# A nanobody against the pyocin activator protein PrtN

The site on PrtN, from an unclassified Roseateles, poses a mixed chemical problem. Its helices present hydrophobic side chains among acidic and basic ones, so a binder must cover nonpolar surface while accommodating charges of both signs.

Target sequence: MSSADVPNSADDAVIAQFLLEKYGSLLGRQALAEVLRFPTPEAFDRHLQRGHLDLPVVKFQGRRGVYVLATDVARYLVRSSRSGEAATA

Starting nanobody: EVQLVESGGGLVQAGESLRLSCAASGSILSFNIVGWYRQPPGKQREGVAAIVRHDYTLYAESVKGRFAISKANAKNTVYLQMNSLRPEDTAVYYCKVLNPDGSYWGQGTQVTVSS

Predicted structure:
């Protein structure tokens, strides 16, 4: 029998829960810049426009800016840490 | 392989403080995502605090303002400062480190808070 009491859960689900509590289900430019550690929302925008972020963005007709689901932000954070990918600013 | 060793748990009275430490050793390729989790008696494990993107901190609402996560990269150590402890904070506390080859857990440290 293996050690049955060692916790084992998906990292992105726990990080997503933290993000949901702080930002809600969708993160806009300001929140994305904060979480991904860009110095300004404009720096985030430029990085995204250049294709440097593998993030599934959501845009709404009639609204400015882009949004990303909290779960997708969590997955991105975990993926970029595990694969050795790093966002460069 | 990464090995994690938690320390600093124990029995304390409500309102007191504890500081947990988690020392990581082995083939540590990334210390950018680290966290503390806890499993209260008879409940599922829950997230307590995390650092993401090297330096951005996240907290469960139930501990916000009372707990502080930090890390010392040079020592491969993550800490949890727990202030104003309550009986509902009683749990086994686990650290976790996300390394590129997988996530690793410590074996846990018991924190018991009596009123």
């Amino acid at each position: 029998m293996s050690s049955a009491d060692v916790p084992n859960s998906a990292d992105d689900a726990v990080i997503a829960q933290f993000l949901l509590e702080k930002y809600g289900s969708l993160l806009g430019r300001q929140a994305l810049a904060e979480v991904l550690r860009f110095p300004t929302p404009e720096a985030f925008d430029r990085h995204l426009q250049r294709g440097h972020l593998d993030l599934p963005v959501v845009k709404f007709q009639g609204r400015r800016g882009v949004y990303v689901l909290a779960t997708d932000v969590a997955r991105y954070l975990v993926r970029s840490s595990r694969s050795g990918e790093a966002a460069t600013a | 392989e990464v090995q994690l060793v938690e320390s600093g748990g124990g029995l304390v009275q409500a309102g007191e403080s504890l500081r947990l430490s988690c020392a990581a050793s082995g083939s540590i390729l990334s210390f950018n995502i680290v966290g503390w989790y806890r499993q209260p008696p008879g409940k599922q494990r829950e997230g307590v605090a995390a650092i993401v993107r090297h330096d951005y901190t996240l907290y469960a609402e139930s501990v916000k303002g009372r707990f502080a996560i930090s890390k010392a990269n040079a020592k491969n150590t993550v800490y949890l400062q727990m202030n104003s402890l309550r009986p509902e904070d009683t749990a086994v506390y686990y650290c976790k480190v996300l390394n590129p080859d997988g996530s690793y857990w410590g074996q846990g440290t018991q924190v018991t808070v009596s009123s």

All structures and effects described here come from a structure prediction model, and real binding may differ. Residues are numbered sequentially along each chain, without an antibody numbering scheme. Each round makes two replacements in the binder and is compared with the best design so far.

## The binding loops and the target helices

Round 1. What does Ile33→Phe + Tyr56→Asn do?

Result: Predicted affinity falls, and the pair is dropped. Beforehand, Ile33 in CDR1 rests on target Leu77 and Ser81. Tyr56 in CDR2 hydrogen-bonds to target Lys22 and Tyr23 and lies against Glu34, Val35 and Arg37. The variant has no reliable pose, so crowding by Phe or the shorter reach of Asn are only possible explanations.

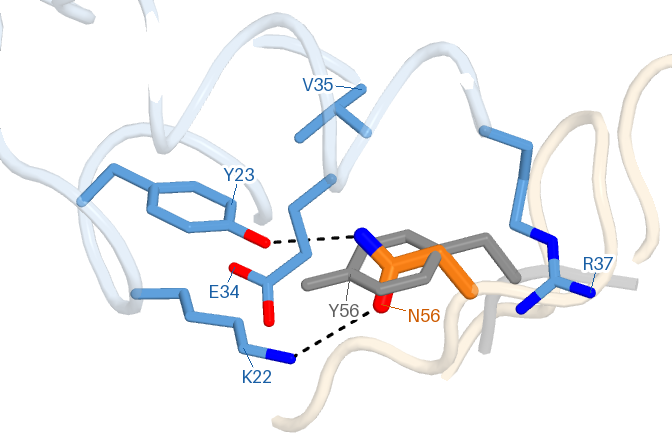
Tyr56→Asn near target Lys22, Tyr23 and Val35, with the old side chain gray, the new one orange and target residues blue. Dashes in these pictures mark polar contacts in a single prediction; the text counts only contacts that most of the models share.

Round 2. How does Asn99→Ser + Pro100→Ala in CDR3 fare?

Result: The pair is expected to enhance affinity and is carried forward. The pose shifts: Ala100 packs against target Arg79, where Pro100 met Arg82, and position 99 trades a glancing contact with target Arg82 for one with Val78. Removing proline may let the loop settle differently, though neither replacement is tested alone.

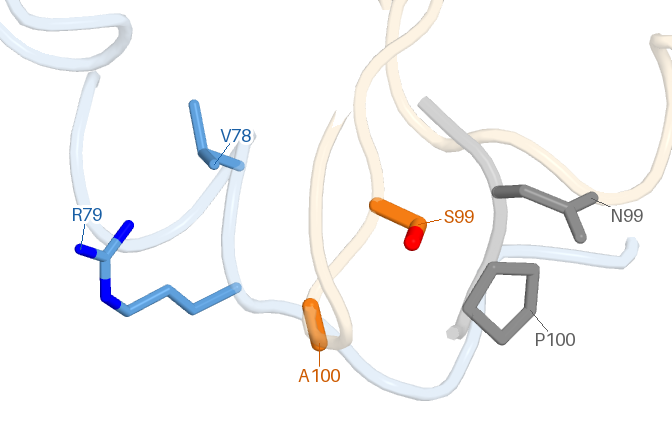
Asn99→Ser + Pro100→Ala near target Val78 and Arg79, with the old binder laid onto the new pose.

Round 3. What follows from Tyr56→Leu + Ser99→Asn?

Result: Predicted affinity is about the same, and neither is kept. Leu56 retains only target Val35 among the tyrosine's partners, while Asn99 brushes target Pro7, Val78 and Ser80. New contacts elsewhere, including a backbone hydrogen bond from binder Ala100 to target Ser80, may offset the losses.

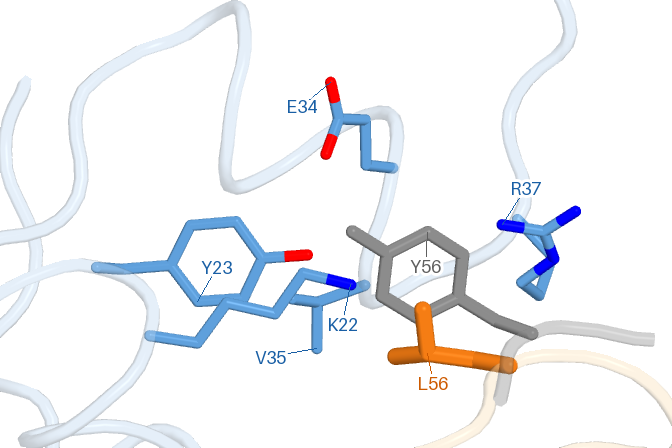
Tyr56→Leu among target Lys22, Tyr23, Glu34, Val35 and Arg37.

Round 4. What about Leu29→Ser + His54→Gly?

Result: The calculation shows no clear preference, so the best design so far stands. Position 29 in CDR1 makes no lasting contact with either side chain, and Gly54 in CDR2 gives up only a faint touch on target Thr88. Both positions appear peripheral.

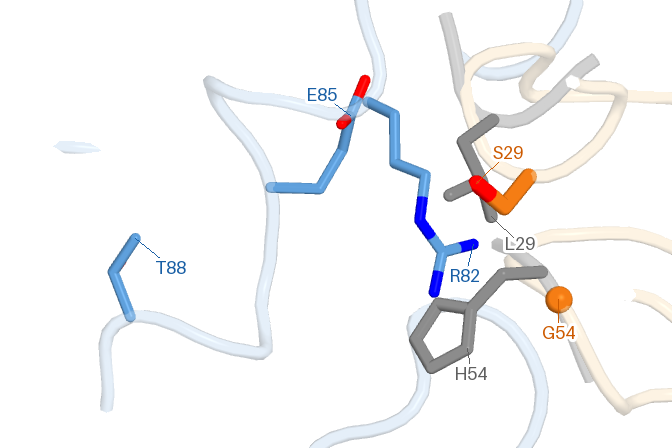
Leu29→Ser + His54→Gly, shown with target Arg82, Glu85 and Thr88.

## CDR3 and the target's N-terminal region

Round 5. What is the effect of Leu98→Ile + Tyr104→Trp?

Result: The predicted effect is positive, and both are adopted. Ile98 keeps leucine's contact with target Asp11 and adds Pro7. Tyr104 had no persistent partner, whereas Trp104 reaches target Ser3 and Ala4. The differently branched chain and the larger ring plausibly cover more surface, but their shares cannot be separated.

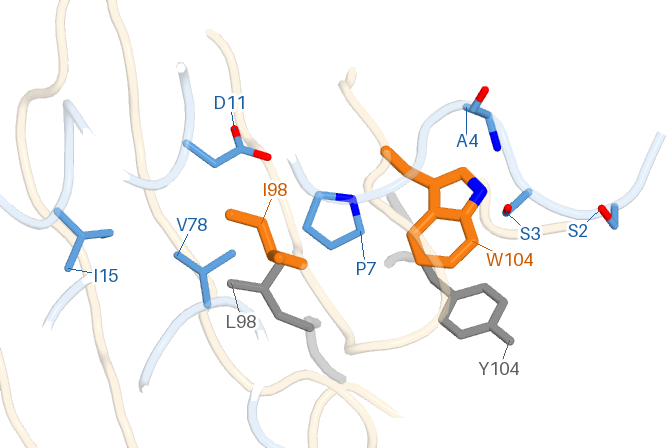
Leu98→Ile + Tyr104→Trp beside target Ser3, Ala4, Pro7 and Asp11.

## CDR1, CDR2 and the patches around target Val35 and Leu77

Round 6. How does Asn32→Asp + Arg53→Thr compare?

Result: Predicted affinity hardly moves, and the pair is set aside. Asn32 hydrogen-bonded to the backbone of target Val78 and Ser80; in a shifted pose, Asp32 bonds to Ser81. Arg53 lay on target Arg37 and Leu77 and bonded to Ser80, while Thr53 bonds to the Val35 backbone and packs on Val35, Leu36 and Arg37. Lost CDR3 contacts with the target's N-terminal region may cancel any gain.

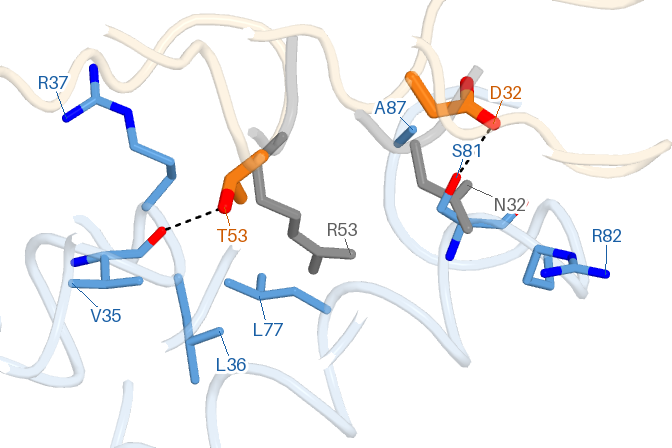
Asn32→Asp + Arg53→Thr with target Val35, Leu36, Arg37 and Ser81.

Round 7. What happens with Ile33→Leu + Tyr56→Gln?

Result: Predicted affinity falls sharply, and both are discarded. Ile33 had fitted against target Ile15, Leu77 and Val78, and Tyr56 had bonded to target Lys22, Tyr23 and Glu34. Leucine branches differently and glutamine lacks a ring, but with no dependable pose the cause stays open.

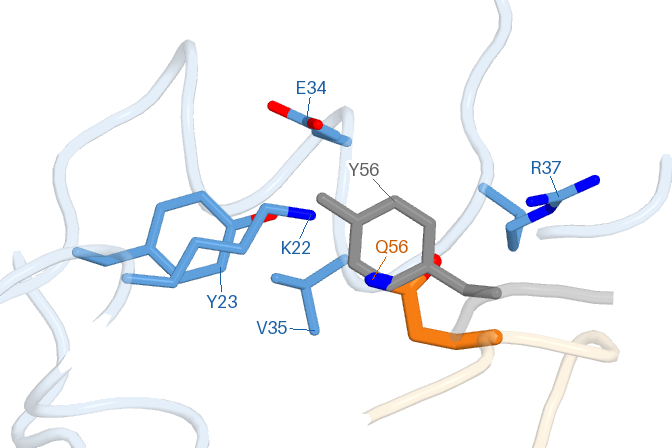
Tyr56→Gln near target Lys22, Tyr23, Glu34 and Val35.

Round 8. Where does Arg53→Tyr + Ser103→Pro lead?

Result: The calculation strongly disfavors it, so it is not kept. Ser103 had hydrogen-bonded to the backbone of target Asp5, and proline has neither a hydroxyl nor a backbone NH to offer. Tyr53 puts a rigid ring where flexible arginine met target Arg37, Leu77 and Ser80. Either could matter; the model cannot place this variant with confidence.

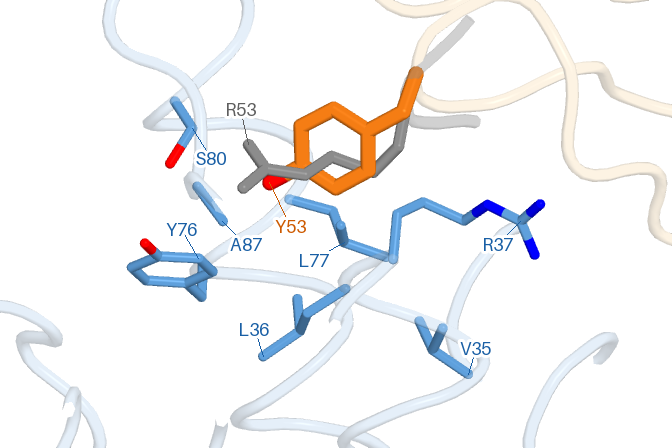
Arg53→Tyr near target Arg37, Leu77 and Ser80.

Round 9. What does Asn32→Asp + Tyr56→Val bring?

Result: The variant is far inferior by the score and is dropped. Asp32 rests on target Ser81 without asparagine's backbone bonds, and Val56 touches only target Val35. Asp32 and Leu56 were each tolerated in other pairings, so losing both sets of hydrogen bonds together may be the difficulty.

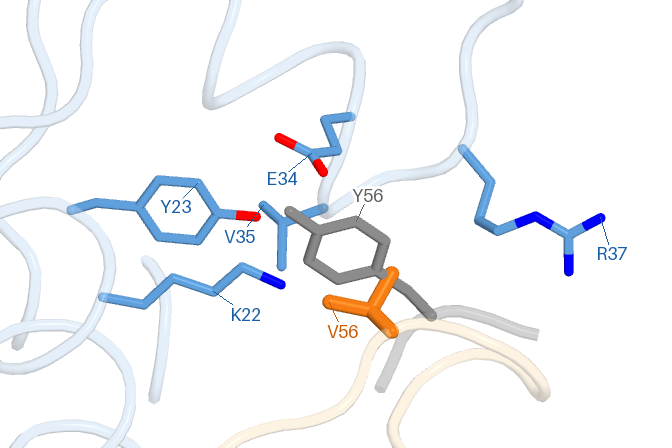
Tyr56→Val with target Lys22, Tyr23, Glu34, Val35 and Arg37.

Round 10. How does Phe31→Gly + Arg53→Thr perform?

Result: It is expected to reduce affinity and is not adopted. Phe31 had no stable contact, and Gly31 gains a backbone bond to target Arg82. However, Thr53 only grazes target Leu77, and binder Asn32 loses its bonds to target Val78 and Ser80. Glycine may loosen CDR1.

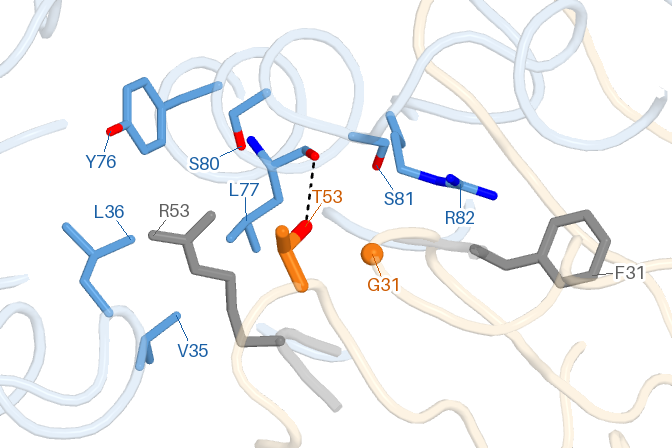
Phe31→Gly + Arg53→Thr near target Leu77, Ser80 and Arg82.

Round 11. What comes of Leu29→Ser + Arg53→Thr?

Result: Predicted affinity rises, making this the best design so far. Position 29 still has no steady contact. In a shifted pose, Thr53 leaves arginine's partners Leu77 and Ser80, bonds to the backbone of target Val35 and packs on Leu36 and Arg37. Binder Asn32 now bonds to the target Ser81 backbone. A small, neutral hydroxyl group may suit the neighborhood of positive Arg37, but rounds 6 and 10 suggest that any benefit depends on the accompanying replacement.

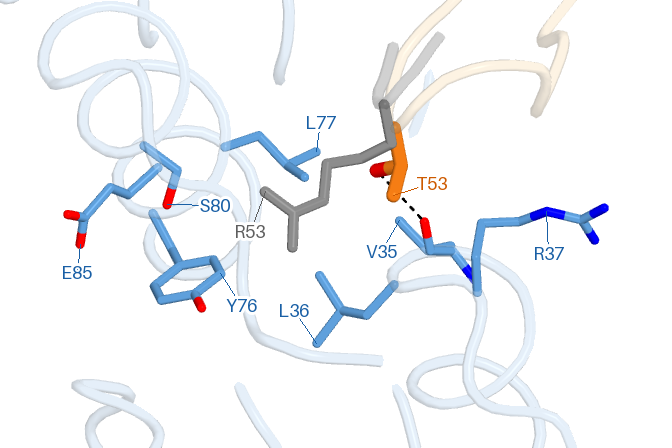
Arg53→Thr beside target Val35, Leu36 and Arg37.

Round 12. What does Ile33→Thr + Tyr56→Asp change?

Result: The predicted effect is strongly negative, and neither is retained. No trustworthy pose emerges. Threonine would bring a polar group to Ile33's largely hydrophobic partners, target Ile15, Leu77 and Val78. Aspartate would remove the ring at 56 and put negative charge near target Glu34.

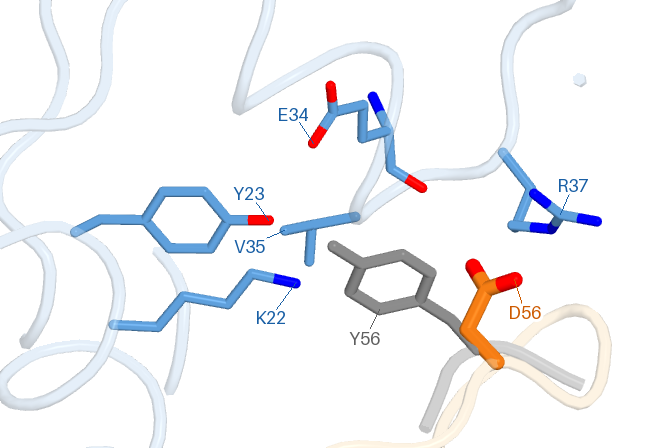
Tyr56→Asp near target Lys22, Tyr23 and Glu34, with the variant laid onto the earlier pose.

## Around target Asp11, Leu77 and Ser81

Round 13. How is Ser99→Thr + Ala100→Val judged?

Result: It is heavily disfavored by the calculation and set aside. Thr99 loses serine's light contact with target Ser81 and Arg82, and Val100 merely skims Ser81, where alanine made a backbone hydrogen bond. Two branched side chains may constrain the loop. Framework bonds from binder Tyr37 and Gly47 to target Val14 and Gln17 also disappear.

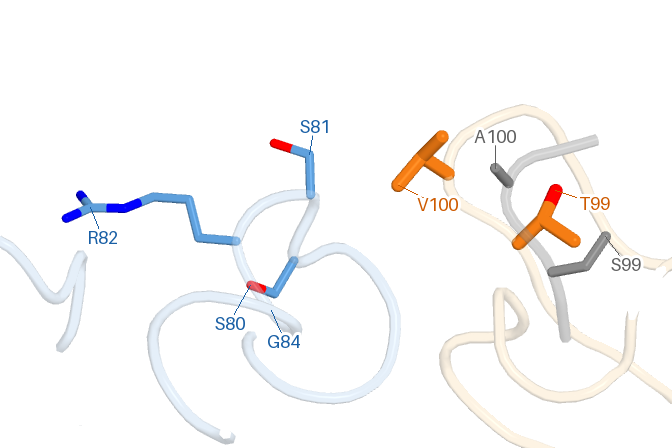
Ser99→Thr + Ala100→Val near target Ser81 and Arg82.

Round 14. What results from Lys96→Pro + Ser99→Asn?

Result: Predicted affinity drops steeply, so the pair is discarded. Pro96 cannot replace lysine's salt bridge to target Asp11, and binder Tyr37 loses target Val14 and Phe18. Asn99 brushes target Ser81 and Arg82 just as serine did, which points to position 96 without proving it.

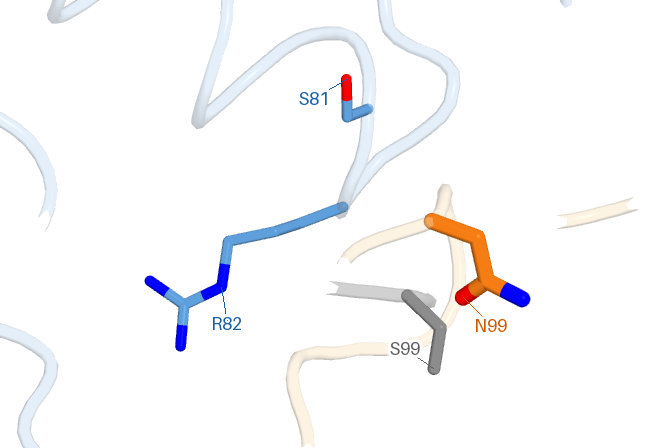
Ser99→Asn beside target Ser81 and Arg82.

Round 15. And Lys96→His + Ser99→Trp?

Result: This is expected to reduce affinity greatly and is not kept. His96 hydrogen-bonds to target Asp11, but this shorter, mostly neutral residue makes no salt bridge. Trp99, despite its size, only grazes target Ser81 and Arg82. Both rounds at position 96 are consistent with a need for positive charge.

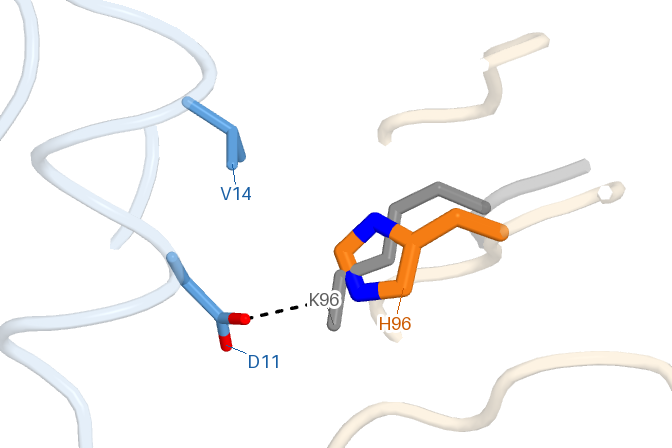
Lys96→His with target Asp11 and Val14.

Round 16. What does Val52→Trp + Ile98→Leu yield?

Result: By the score it is much inferior, and it is dropped. Val52 had sat against target Leu77, and Ile98 against target Asp11, Val78 and Arg82. The new pose is uncertain, but leucine occupied position 98 in earlier designs, making tryptophan's bulk the likelier problem.

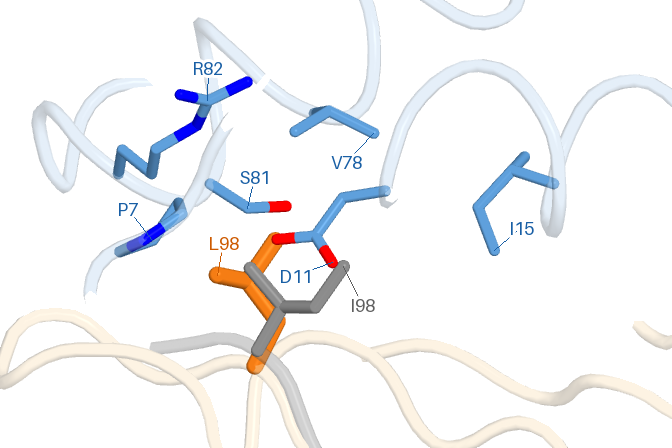
Ile98→Leu near target Asp11, Val78 and Arg82, with the variant laid onto the earlier pose.

Round 17. How about Val52→Leu + Ile98→Arg?

Result: The calculation disfavors this by a wide margin, and neither is carried forward. Again there is no credible pose. Leucine may crowd target Leu77. Arginine could in principle pair with target Asp11, but it would also face hydrophobic Val78 and positive Arg82.

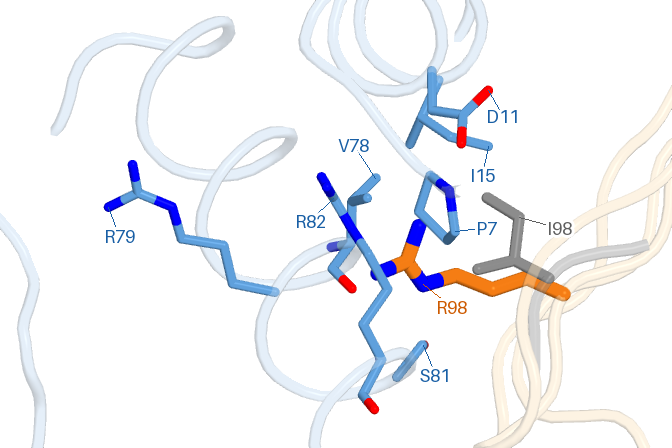
Ile98→Arg near target Asp11, Val78 and Arg82, with the variant laid onto the earlier pose.

Round 18. What is predicted for Ser99→Arg + Ala100→Leu?

Result: Predicted affinity falls a long way, and the pair is rejected. The pose shifts, Arg99 finds no steady partner, and Leu100 packs on target Ser81 without alanine's backbone bond. As in round 13, a larger residue at 100 accompanies the loss of that bond, suggesting limited room.

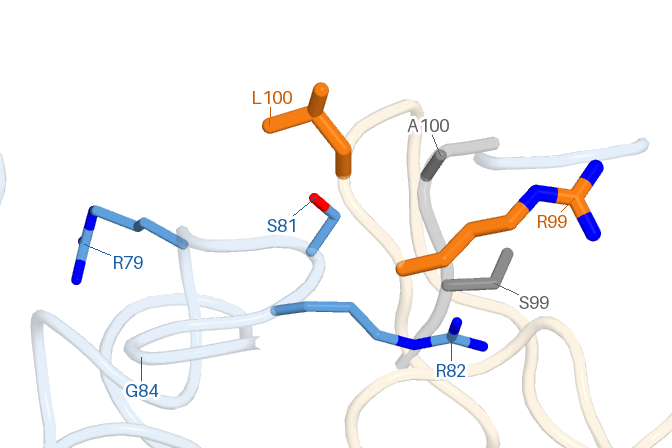
Ser99→Arg + Ala100→Leu near target Arg79, Ser81 and Arg82.

Round 19. What does Asn32→Leu + Ser103→Asp do?

Result: The predicted effect is large and negative, so both are discarded. Leu32 still packs on target Ser81 but lacks asparagine's hydrogen bond. Ser103 had bonded to target Asp11; in a shifted pose, Asp103 gains a salt bridge to target Arg82 but sits close to Asp11. Repulsion and the lost bonds may outweigh the new pairing.

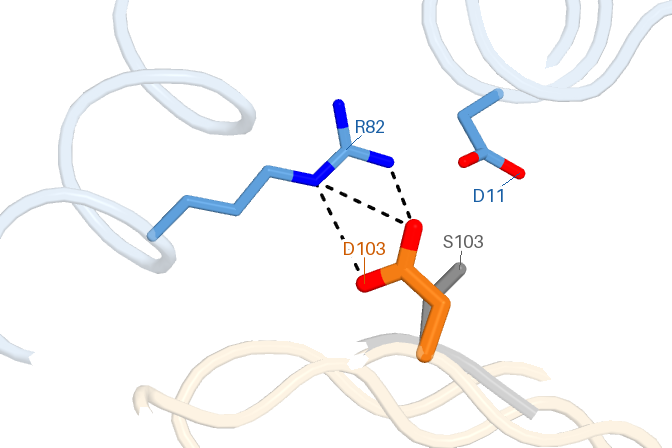
Ser103→Asp with target Asp11 and Arg82, with the old binder laid onto the new pose.

## The whole interface

The best design overall comes from round 11 and carries Leu29→Ser + Arg53→Thr + Leu98→Ile + Asn99→Ser + Pro100→Ala + Tyr104→Trp. Its predicted affinity is far above that of the start, and its modelled interface is moderately confident.

Final nanobody: EVQLVESGGGLVQAGESLRLSCAASGSISSFNIVGWYRQPPGKQREGVAAIVTHDYTLYAESVKGRFAISKANAKNTVYLQMNSLRPEDTAVYYCKVISADGSWWGQGTQVTVSS

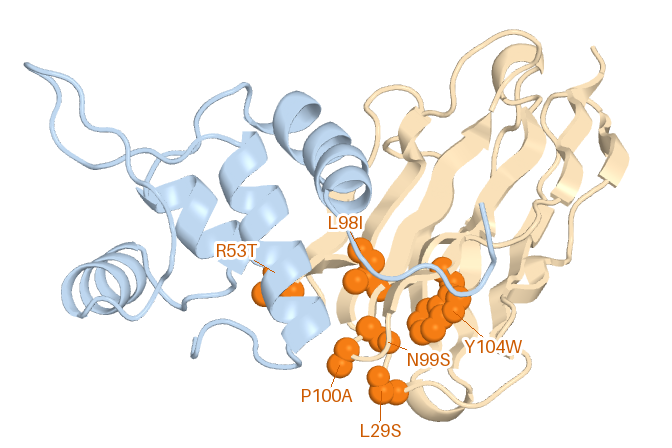
The final complex, with the target pale blue, the binder pale orange and side chains that differ from the start as orange spheres.

Because replacements came in pairs, preferences at single positions remain inferences. The predictions favor compact hydrophobic binder residues, Ile33, Val52 and Ile98, over the patch formed by target Ile15, Leu77 and Val78. Binder Tyr37, Ala50, Leu58 and Trp105 cover target Val14, Phe18 and Leu19, and Trp104 reaches target Ala4.

Around this nonpolar center, they favor positive Lys96 and neutral, polar Ser103 facing target Asp11, with hydrogen-bonding Asn32 and small Ala100 at the target Ser81 backbone. In CDR2, Thr53 bonds to the target Val35 backbone, Asp55 pairs with target Arg37, and Tyr56 combines ring packing with bonds to target Lys22 and Tyr23, although leucine is tolerated there in one pairing.

The predictions argue against extra bulk at binder positions 52 and 100, reshaping Ile33, proline at 96 or 103, short polar residues at 56, and negative charge beside target Asp11.